The target is an ArsR family transcriptional regulator from Halobacteria.

Target sequence: MTDQGRKSSGEFESKVTDEDVLAVLEDAETPVLTAGLVAEELPVTSKAVYYRLRNLHDEGRVGQLEVGARAVVWWSTDESE

Starting antibody Fv, numbered sequentially along each chain: VH: QVQLQQPGAEVVKPGASVRLSCKASGYTFTTYFFNWVKQRPGQGLEWIGNIFPFLGVINHNEKFKSKATLTADTSSSTAYMQLSSLTSDDSAVYYCARSAVRKRPRDYWGQGTTLTVSS VL: DVQMTQSPASLSVSVGETVTITCRASENIDELDAWYQQKQGKSPQLLVYATSKLAAGVPSRFSGSGSGTQYSLKINSLQSEDFGSYYCQHSKNALWTFGSGTKLEIK

Co-folded model of the target and the binder:
């Protein structure tokens, strides 16, 4: 029970939106980030960020590239280099 | 402006090792791939491998995995390739080239280093 | 993995002619990442990216096309400065593969 008391009788809803994730990508000093680096700026796990990034990718709002073993980098498609 | 600076020529003896350098300027060094490409006289282009300094990831063409060692020094914005156990087959022009993660026209090439392996 | 085979390997043509160079991938690819031109003694220069988009400053007599396993570079009305070697290039997960090359000689 390290989170906000998730499973007793109440449920904690995520407060992070797709726009929050996009803003982290767009405000970053680097042109790309990993899901873990995005999660450092948001009150969610890197796993939750990864699923949001996957959904944003399916919508065409972020790009992705697998680099080496198990590392994936992400960027906003609206961001200029 | 983006620049990739390579020494023009190196002459080395068979059996030795050499470290080729590619000094980058004009951009954020860590967030682009540095590619190395071999071209023997009158031959085509052969990709050797790359390094992505942001994550410390190195990729090799399997053909060159034991021949080439790729490193980067972020403090000097310099990518390096060490070639070991040199033979005459290693005599070639070696290019470094930057590539972006995104598919954009951001590729830049150095002028190449001509390596001559000669007794 | 993916092999890129170019044809022809070489050809001689006259100024003003139209040339098509083809690049065949050993399997379907989403798009061809680049066509490069290399003049003797110089580093490769990007001509076309993303199958059909011209790089900055490239004359409109160059065009790229294709899909799947078949890609082409067309050069209309050749100029004397167009001689040299041409390479297609594919990138998969940042791993590069070059085509076998086409040497274009101007008569």
């Amino acid at each position: 029970m390290t989170d906000q008391g998730r499973k007793s009788s109440g449920e904690f809803e995520s407060k992070v939106t797709d726009e929050d994730v996009l803003a982290v990508l767009e405000d970053a000093e680097t042109p790309v980030l990993t899901a873990g680096l995005v999660a450092e700026e948001l009150p969610v796990t890197s796993k939750a960020v990864y699923y949001r990034l996957r959904n944003l990718h399916d919508e065409g709002r972020v790009g992705q590239l697998e680099v080496g073993a198990r590392a994936v980098v992400w960027w906003s498609t609206d961001e200029s280099e | 402006q983006v620049q990739l600076q390579q020494p023009g020529a190196e002459v080395v003896k068979p059996g030795a090792s050499v470290r080729l350098s590619c000094k980058a300027s004009g951009y954020t060094f860590t967030t682009y791939f540095f590619n190395w490409v071999k071209q023997r006289p009158g031959q085509g282009l052969e990709w050797i491998g790359n390094i992505f300094p942001f994550l410390g990831v190195i990729n090799h063409n399997e053909k060159f995995k034991s021949k080439a060692t790729l490193t980067a020094d972020t403090s000097s914005s310099t990518a390096y390739m060490q070639l070991s156990s040199l033979t005459s087959d290693d005599s070639a022009v070696y290019y470094c080239a930057r590539s972006a993660v995104r598919k954009r026209p951001r590729d830049y090439w150095g002028q190449g280093t001509t390596l001559t392996v000669s007794s | 993995d993916v092999q890129m085979t170019q044809s022809p390997a070489s050809l001689s043509v006259s100024v003003g002619e139209t040339v098509t160079i083809t690049c065949r991938a050993s399997e379907n690819i989403d798009e061809l990442d680049a066509w490069y031109q290399q003049k003797q003694g110089k580093s490769p220069q990007l001509l076309v990216y993303a199958t059909s988009k011209l790089a900055a400053g490239v004359p409109s007599r160059f065009s790229g096309s294709g899909s799947g396993t078949q890609y082409s570079l067309k050069i209309n009305s050749l100029q004397s400065e167009d001689f040299g070697s041409y390479y297609c290039q594919h990138s998969k997960n940042a791993l590069w593969t070059f085509g076998s090359g086409t040497k274009l000689e101007i008569k």

All structures and outcomes here come from comparing computed predictions, and none is measured.

Mutant 1 changes heavy arginine 106 to aspartate and light asparagine 93 to glycine. The arginine has no steady target contact, and the asparagine grazes target Leu65 and Glu66. The pair seems highly favorable to predicted binding, and this mutant becomes the incumbent. Contacts at both sites stay the same, but heavy Asn59 gains a hydrogen bond to the backbone of target Val67, and light Ala94 packs against that valine. Heavy Phe54 leaves target Val32, and heavy Arg102 loses its hydrogen bond to target Pro31. Glycine may let CDR-L3 settle against the target strand, though either mutation could be responsible.

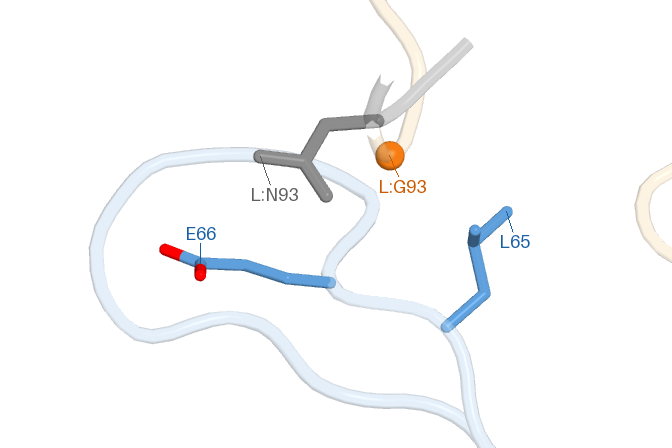
Light asparagine 93 to glycine beside target Leu65 and Glu66, with the old side chain gray, the new residue orange and the target blue. Only one of the repeated predictions is pictured each time, with dashes for its possible hydrogen bonds; a bond that most other predictions lack is treated as absent in the text.

Mutant 2 changes heavy phenylalanine 52 to leucine and heavy leucine 55 to proline. The original CDR-H2 residues rest on target Val67 and Thr34, respectively. With these mutations in place, the antibody is predicted to bind far worse, and no reliable pose emerges. Losing the aromatic ring, or constraining the loop with proline, may spoil the fit.

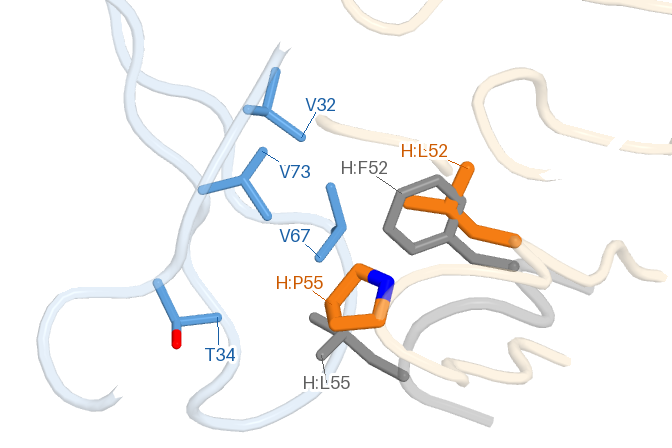
Heavy leucine 55 to proline and phenylalanine 52 to leucine, with target Thr34 and Val67.

Mutant 3 changes heavy threonine 31 to asparagine, phenylalanine 52 to valine and phenylalanine 54 to tyrosine. Thr31 touches target Thr30 and Pro31, Phe52 touches target Val67, and Phe54 touches target Thr30 and Leu37. The modelled effect is a large reduction in binding. The antibody cannot be placed with confidence, perhaps because smaller or more polar side chains suit this largely nonpolar surface poorly.

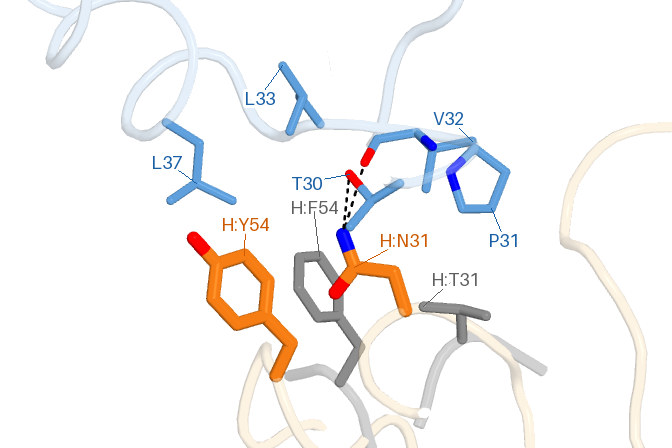
Heavy phenylalanine 54 to tyrosine and threonine 31 to asparagine, with target Thr30, Pro31 and Leu37.

Mutant 4 changes heavy phenylalanine 33 to leucine, light threonine 51 to alanine and light lysine 53 to asparagine. Only the phenylalanine contacts the target, at Leu65 and Val67. The set is expected to strengthen the complex and joins the incumbent. Heavy Leu33 only brushes target Leu65, while light Ala94 gains a backbone-to-backbone hydrogen bond with target Glu66. Heavy Val57 and Val101 stop packing against target Val67 and Trp75, respectively. The smaller leucine may let the backbones approach, but its effect is not isolated.

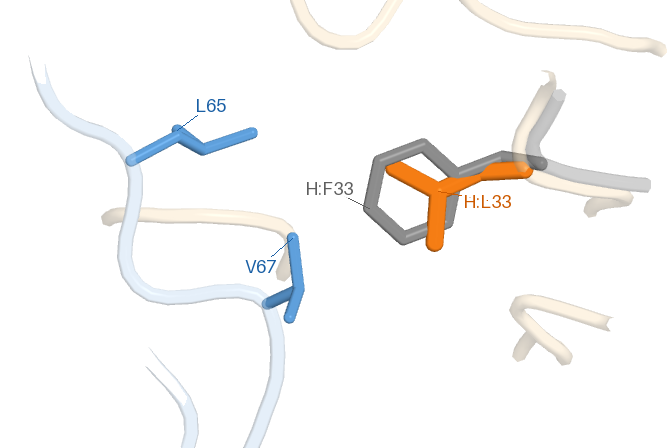
Heavy phenylalanine 33 to leucine, with target Leu65 and Val67.

Mutant 5 changes heavy threonine 31 to valine, heavy serine 99 to arginine and light aspartate 33 to leucine. Only the threonine touches the target, at Pro31. Introducing these sharply lowers predicted binding. The pose shifts: heavy Val31 meets target Pro31 and Val32, and heavy Leu33 and Phe52 gain nonpolar contacts, but light Ala94 loses its bond to target Glu66. Extra packing apparently cannot make up for the displacement.

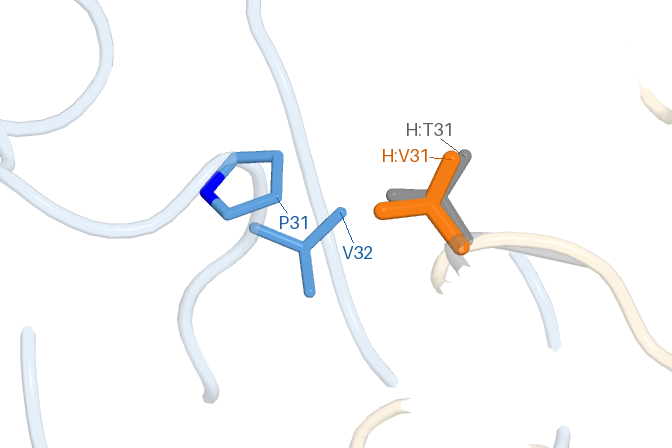
Heavy threonine 31 to valine near target Pro31 and Val32, with the old binder laid onto the new pose.

Mutant 6 changes heavy phenylalanine 52 to serine and heavy leucine 55 to tyrosine, replacing the side chains on target Val67 and Thr34. The antibody becomes a far weaker binder in the prediction, with no dependable pose. Serine is probably too small and polar to cover the valine, and tyrosine may crowd the threonine.

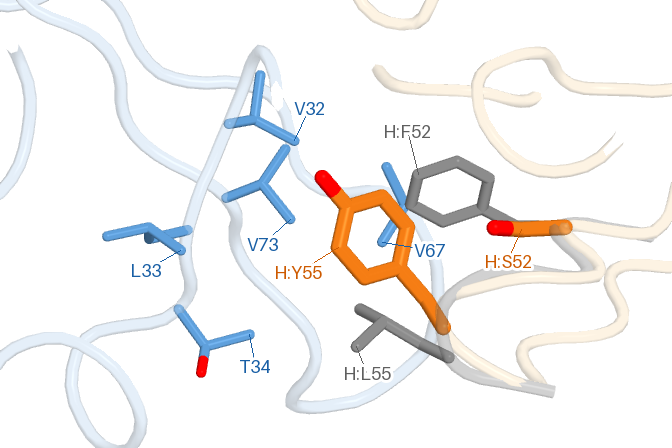
Heavy leucine 55 to tyrosine and phenylalanine 52 to serine, laid onto the earlier pose near target Thr34 and Val67.

Mutant 7 returns heavy aspartate 106 to arginine and light glycine 93 to asparagine. The aspartate has no steady contact, and the glycine skims target Leu65 and Glu66. In the incumbent, this reversal appears strongly unfavorable to computed binding. Light Asn93 packs against target Glu66 and Gly68 and forms a backbone bond with the latter, but the hydrogen bonds from heavy Asn59 and light Ala94 disappear. Those bonds may matter more than their replacement.

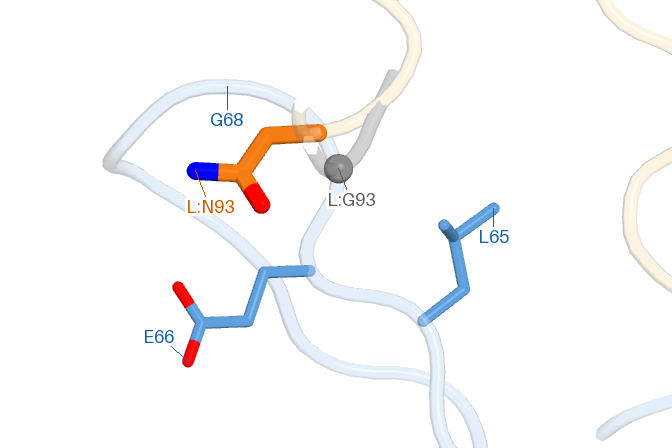
Light glycine 93 to asparagine, with target Leu65, Glu66 and Gly68.

Mutant 8 changes heavy phenylalanine 52 to tryptophan, valine 57 to proline and asparagine 59 to serine. All three meet target Val67, through packing, a glancing touch and a hydrogen bond, respectively. The resulting antibody is expected to bind much worse, and its placement is uncertain. Tryptophan may be too bulky, proline may distort CDR-H2, and serine may fall short of the target backbone.

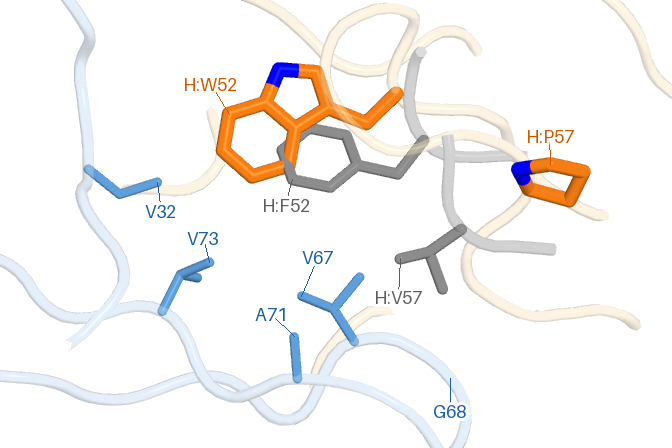
Heavy phenylalanine 52 to tryptophan and valine 57 to proline, with target Val67, Gly68 and Ala71.

Mutant 9 changes heavy phenylalanine 54 to leucine and light glycine 93 to isoleucine. The ring lies against target Thr30 and Leu37, and the glycine just reaches target Leu65 and Glu66. The effect is a steep fall in predicted binding, with no trustworthy pose. Leucine may cover less surface, and branched isoleucine may obstruct CDR-L3.

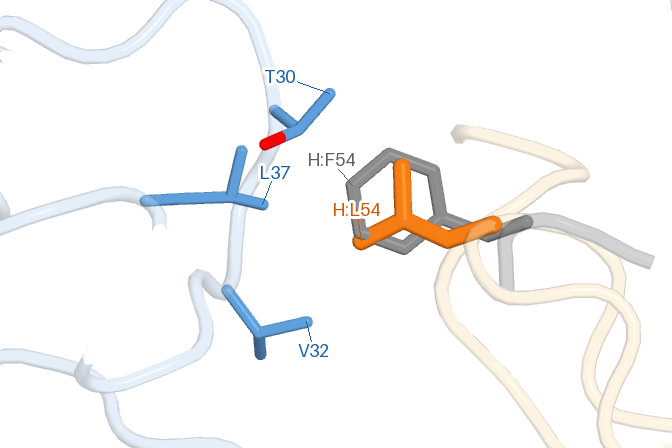
Heavy phenylalanine 54 to leucine, with target Thr30, Val32 and Leu37.

Mutant 10 changes heavy asparagine 59 to aspartate and heavy arginine 102 to aspartate. The asparagine bonds to the backbone of target Val67, and the arginine lies against target Pro31, Val32 and Trp75. The pair is expected to weaken the complex. Heavy Asp59 bonds to target Gly68 instead, heavy Asp102 keeps only target Trp75, and light Ala94 loses its hold on the strand. Shorter reach at 102 and added negative charge against an acidic target are plausible causes.

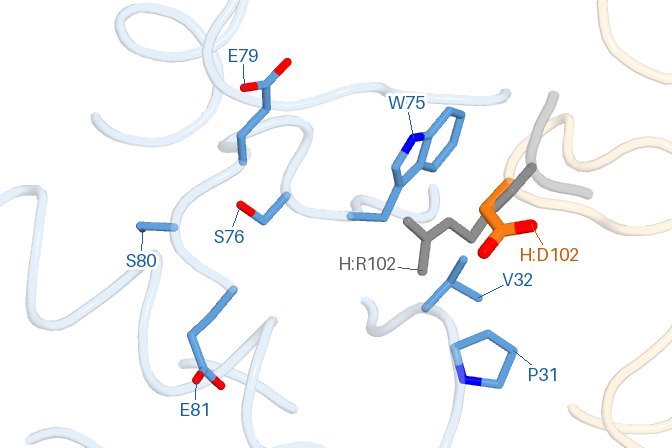
Heavy arginine 102 to aspartate, with target Pro31, Val32, Trp75 and Glu79.

Mutant 11 changes heavy phenylalanine 52 to methionine and light alanine 94 to isoleucine. Both original residues touch target Val67, and the alanine also bonds to target Glu66. Introducing the pair greatly lowers modelled binding and leaves the pose unresolved. Methionine lacks a flat ring, and isoleucine may push the paired backbones apart.

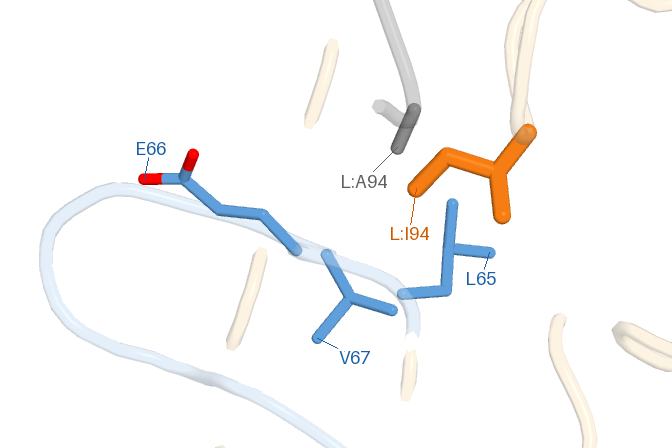
Light alanine 94 to isoleucine, with target Leu65, Glu66 and Val67.

Mutant 12 changes heavy phenylalanine 52 to tyrosine and heavy serine 99 to glutamine. The phenylalanine sits on target Val67, while the serine has no steady contact. The antibody becomes a tighter predicted binder and takes over as the incumbent. Tyr52 keeps the valine contact, Gln99 makes none, and heavy Phe54 regains target Val32. Tyrosine probably preserves the ring's fit, though the gain could come from either mutation.

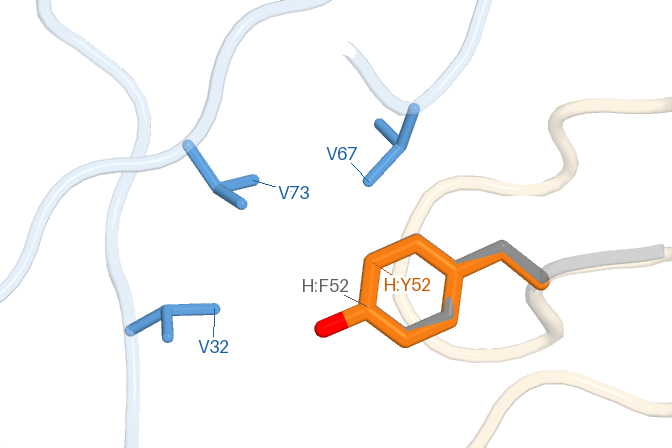
Heavy phenylalanine 52 to tyrosine, with target Val32, Val67 and Val73.

Mutant 13 changes light glutamate 31 to lysine and light leucine 32 to asparagine, at CDR-L1 sites without steady target contact. The pair seems very unfavorable to predicted binding. Neither new residue engages the target, yet light Ala94 loses its bond to target Glu66, suggesting that CDR-L1 helps position CDR-L3.

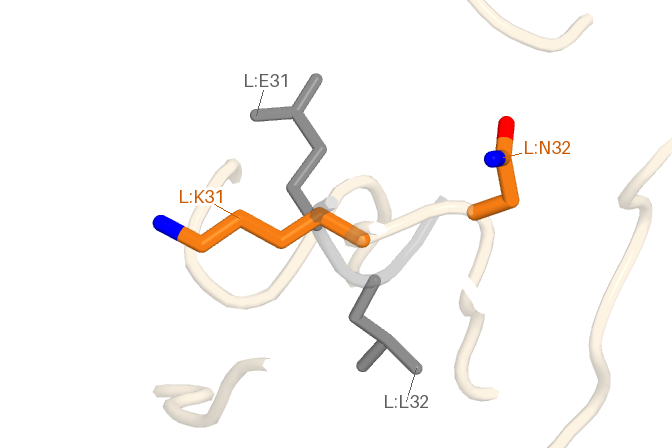
Light glutamate 31 to lysine and leucine 32 to asparagine, with no target residue close enough to draw.

Mutant 14 changes heavy threonine 31 to valine and heavy phenylalanine 34 to tryptophan. Only the threonine contacts the target, at Pro31. With both in place, the antibody is computed to bind worse. Val31 keeps that contact, Trp34 makes none, and heavy Lys103 picks up target Glu81. These contacts do not explain the loss.

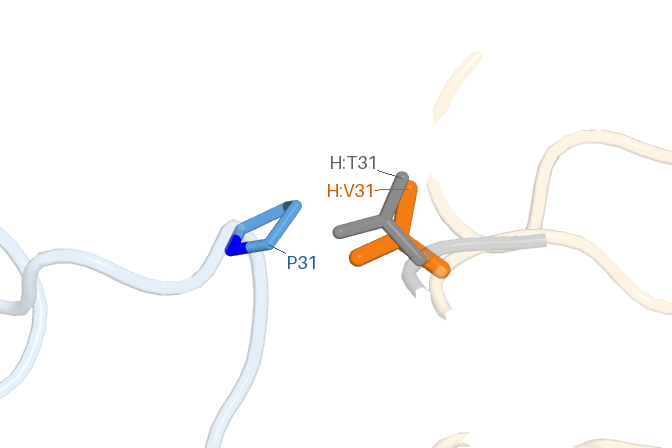
Heavy threonine 31 to valine, with target Pro31.

Mutant 15 changes light aspartate 30 to asparagine and light glutamate 31 to lysine, neither in steady contact with the target. This does essentially nothing to predicted binding or contacts, and the incumbent stays. Since light Lys31 is tolerated here, losing light Leu32 is the likelier cause of the drop in mutant 13.

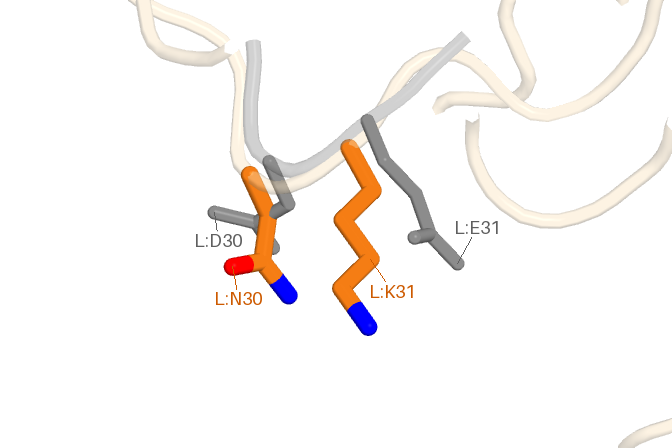
Light aspartate 30 to asparagine and glutamate 31 to lysine, with no target residue near enough to show.

Mutant 16 changes heavy tyrosine 52 to arginine and heavy valine 101 to isoleucine. The original residues cover target Val67 and Leu65, respectively. The pair is expected to weaken the complex greatly, and no convincing pose results. Arginine probably suits the nonpolar strand surface poorly, and isoleucine may add crowding.

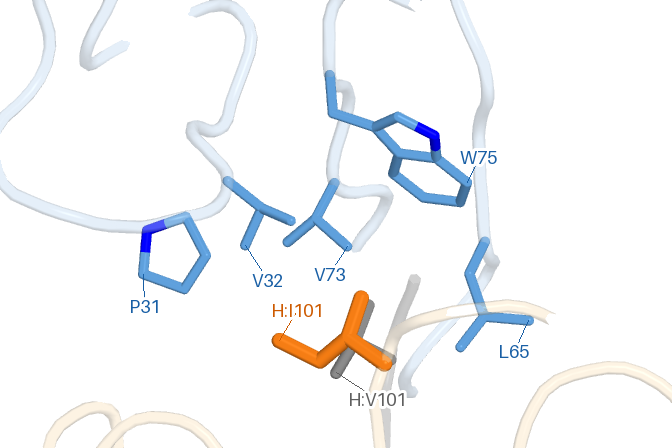
Heavy valine 101 to isoleucine, laid onto the earlier pose near target Val32, Leu65 and Trp75.

Mutant 17 changes heavy leucine 55 to tryptophan, heavy arginine 102 to valine and light glycine 93 to arginine. The leucine touches target Thr34, and the glycine grazes target Leu65 and Glu66. Heavy Arg102 bonds to the backbone of target Pro31, lies against target Val32 and Trp75, and forms a salt bridge with target Glu79. Introducing the set lowers predicted binding severely, leaving no reliable pose. Valine cannot reproduce the arginine's polar interactions, and the larger residues may clash.

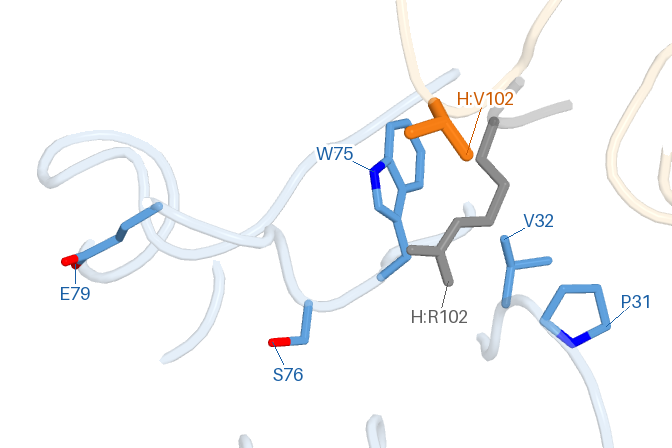
Heavy arginine 102 to valine, with target Pro31, Val32, Trp75 and Glu79.

The best design is mutant 12, which carries heavy Leu33, Tyr52, Gln99 and Asp106 with light Ala51, Asn53 and Gly93. It is predicted to bind far better than the start, with moderate confidence in its modelled interface.

Final sequence: VH: QVQLQQPGAEVVKPGASVRLSCKASGYTFTTYLFNWVKQRPGQGLEWIGNIYPFLGVINHNEKFKSKATLTADTSSSTAYMQLSSLTSDDSAVYYCARQAVRKRPDDYWGQGTTLTVSS VL: DVQMTQSPASLSVSVGETVTITCRASENIDELDAWYQQKQGKSPQLLVYAASNLAAGVPSRFSGSGSGTQYSLKINSLQSEDFGSYYCQHSKGALWTFGSGTKLEIK

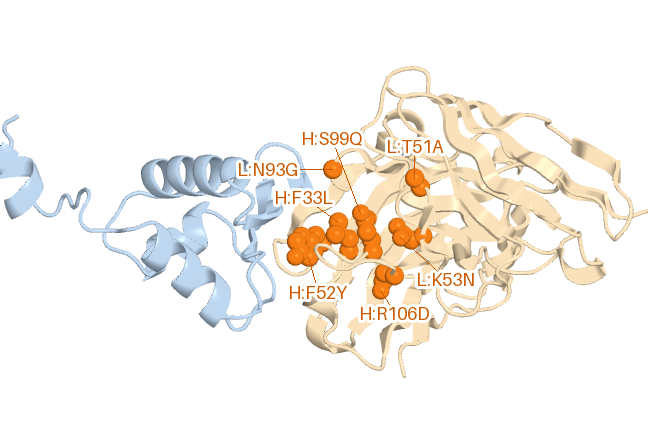
The final complex, with the target pale blue, the binder pale orange and side chains that differ from the start as orange spheres.

The predictions favor a binder that covers the target's nonpolar surface and hydrogen-bonds to its strand backbone, although every preference is inferred from combined mutations. Packing comes from phenylalanine or tyrosine at heavy 52 on target Val67, heavy Phe54 on target Thr30, Val32 and Leu37, and the aliphatic heavy Leu55 and Val101 on target Thr34 and Leu65. Heavy Thr31 rests on target Pro31, and the long, positive heavy Arg102 spans target Pro31, Val32, Trp75 and Glu79.

Along the strand, the predictions favor a neutral amide at heavy 59 for the backbone of target Val67, and small residues at light 93 and 94 beside target Glu66. They disfavor designs that lose the six-membered ring at heavy 52, put proline in CDR-H2, enlarge light 93 or 94, shorten heavy 102 or make light Leu32 polar. Above all, they disfavor gaining packing at the cost of the backbone bond between light Ala94 and target Glu66.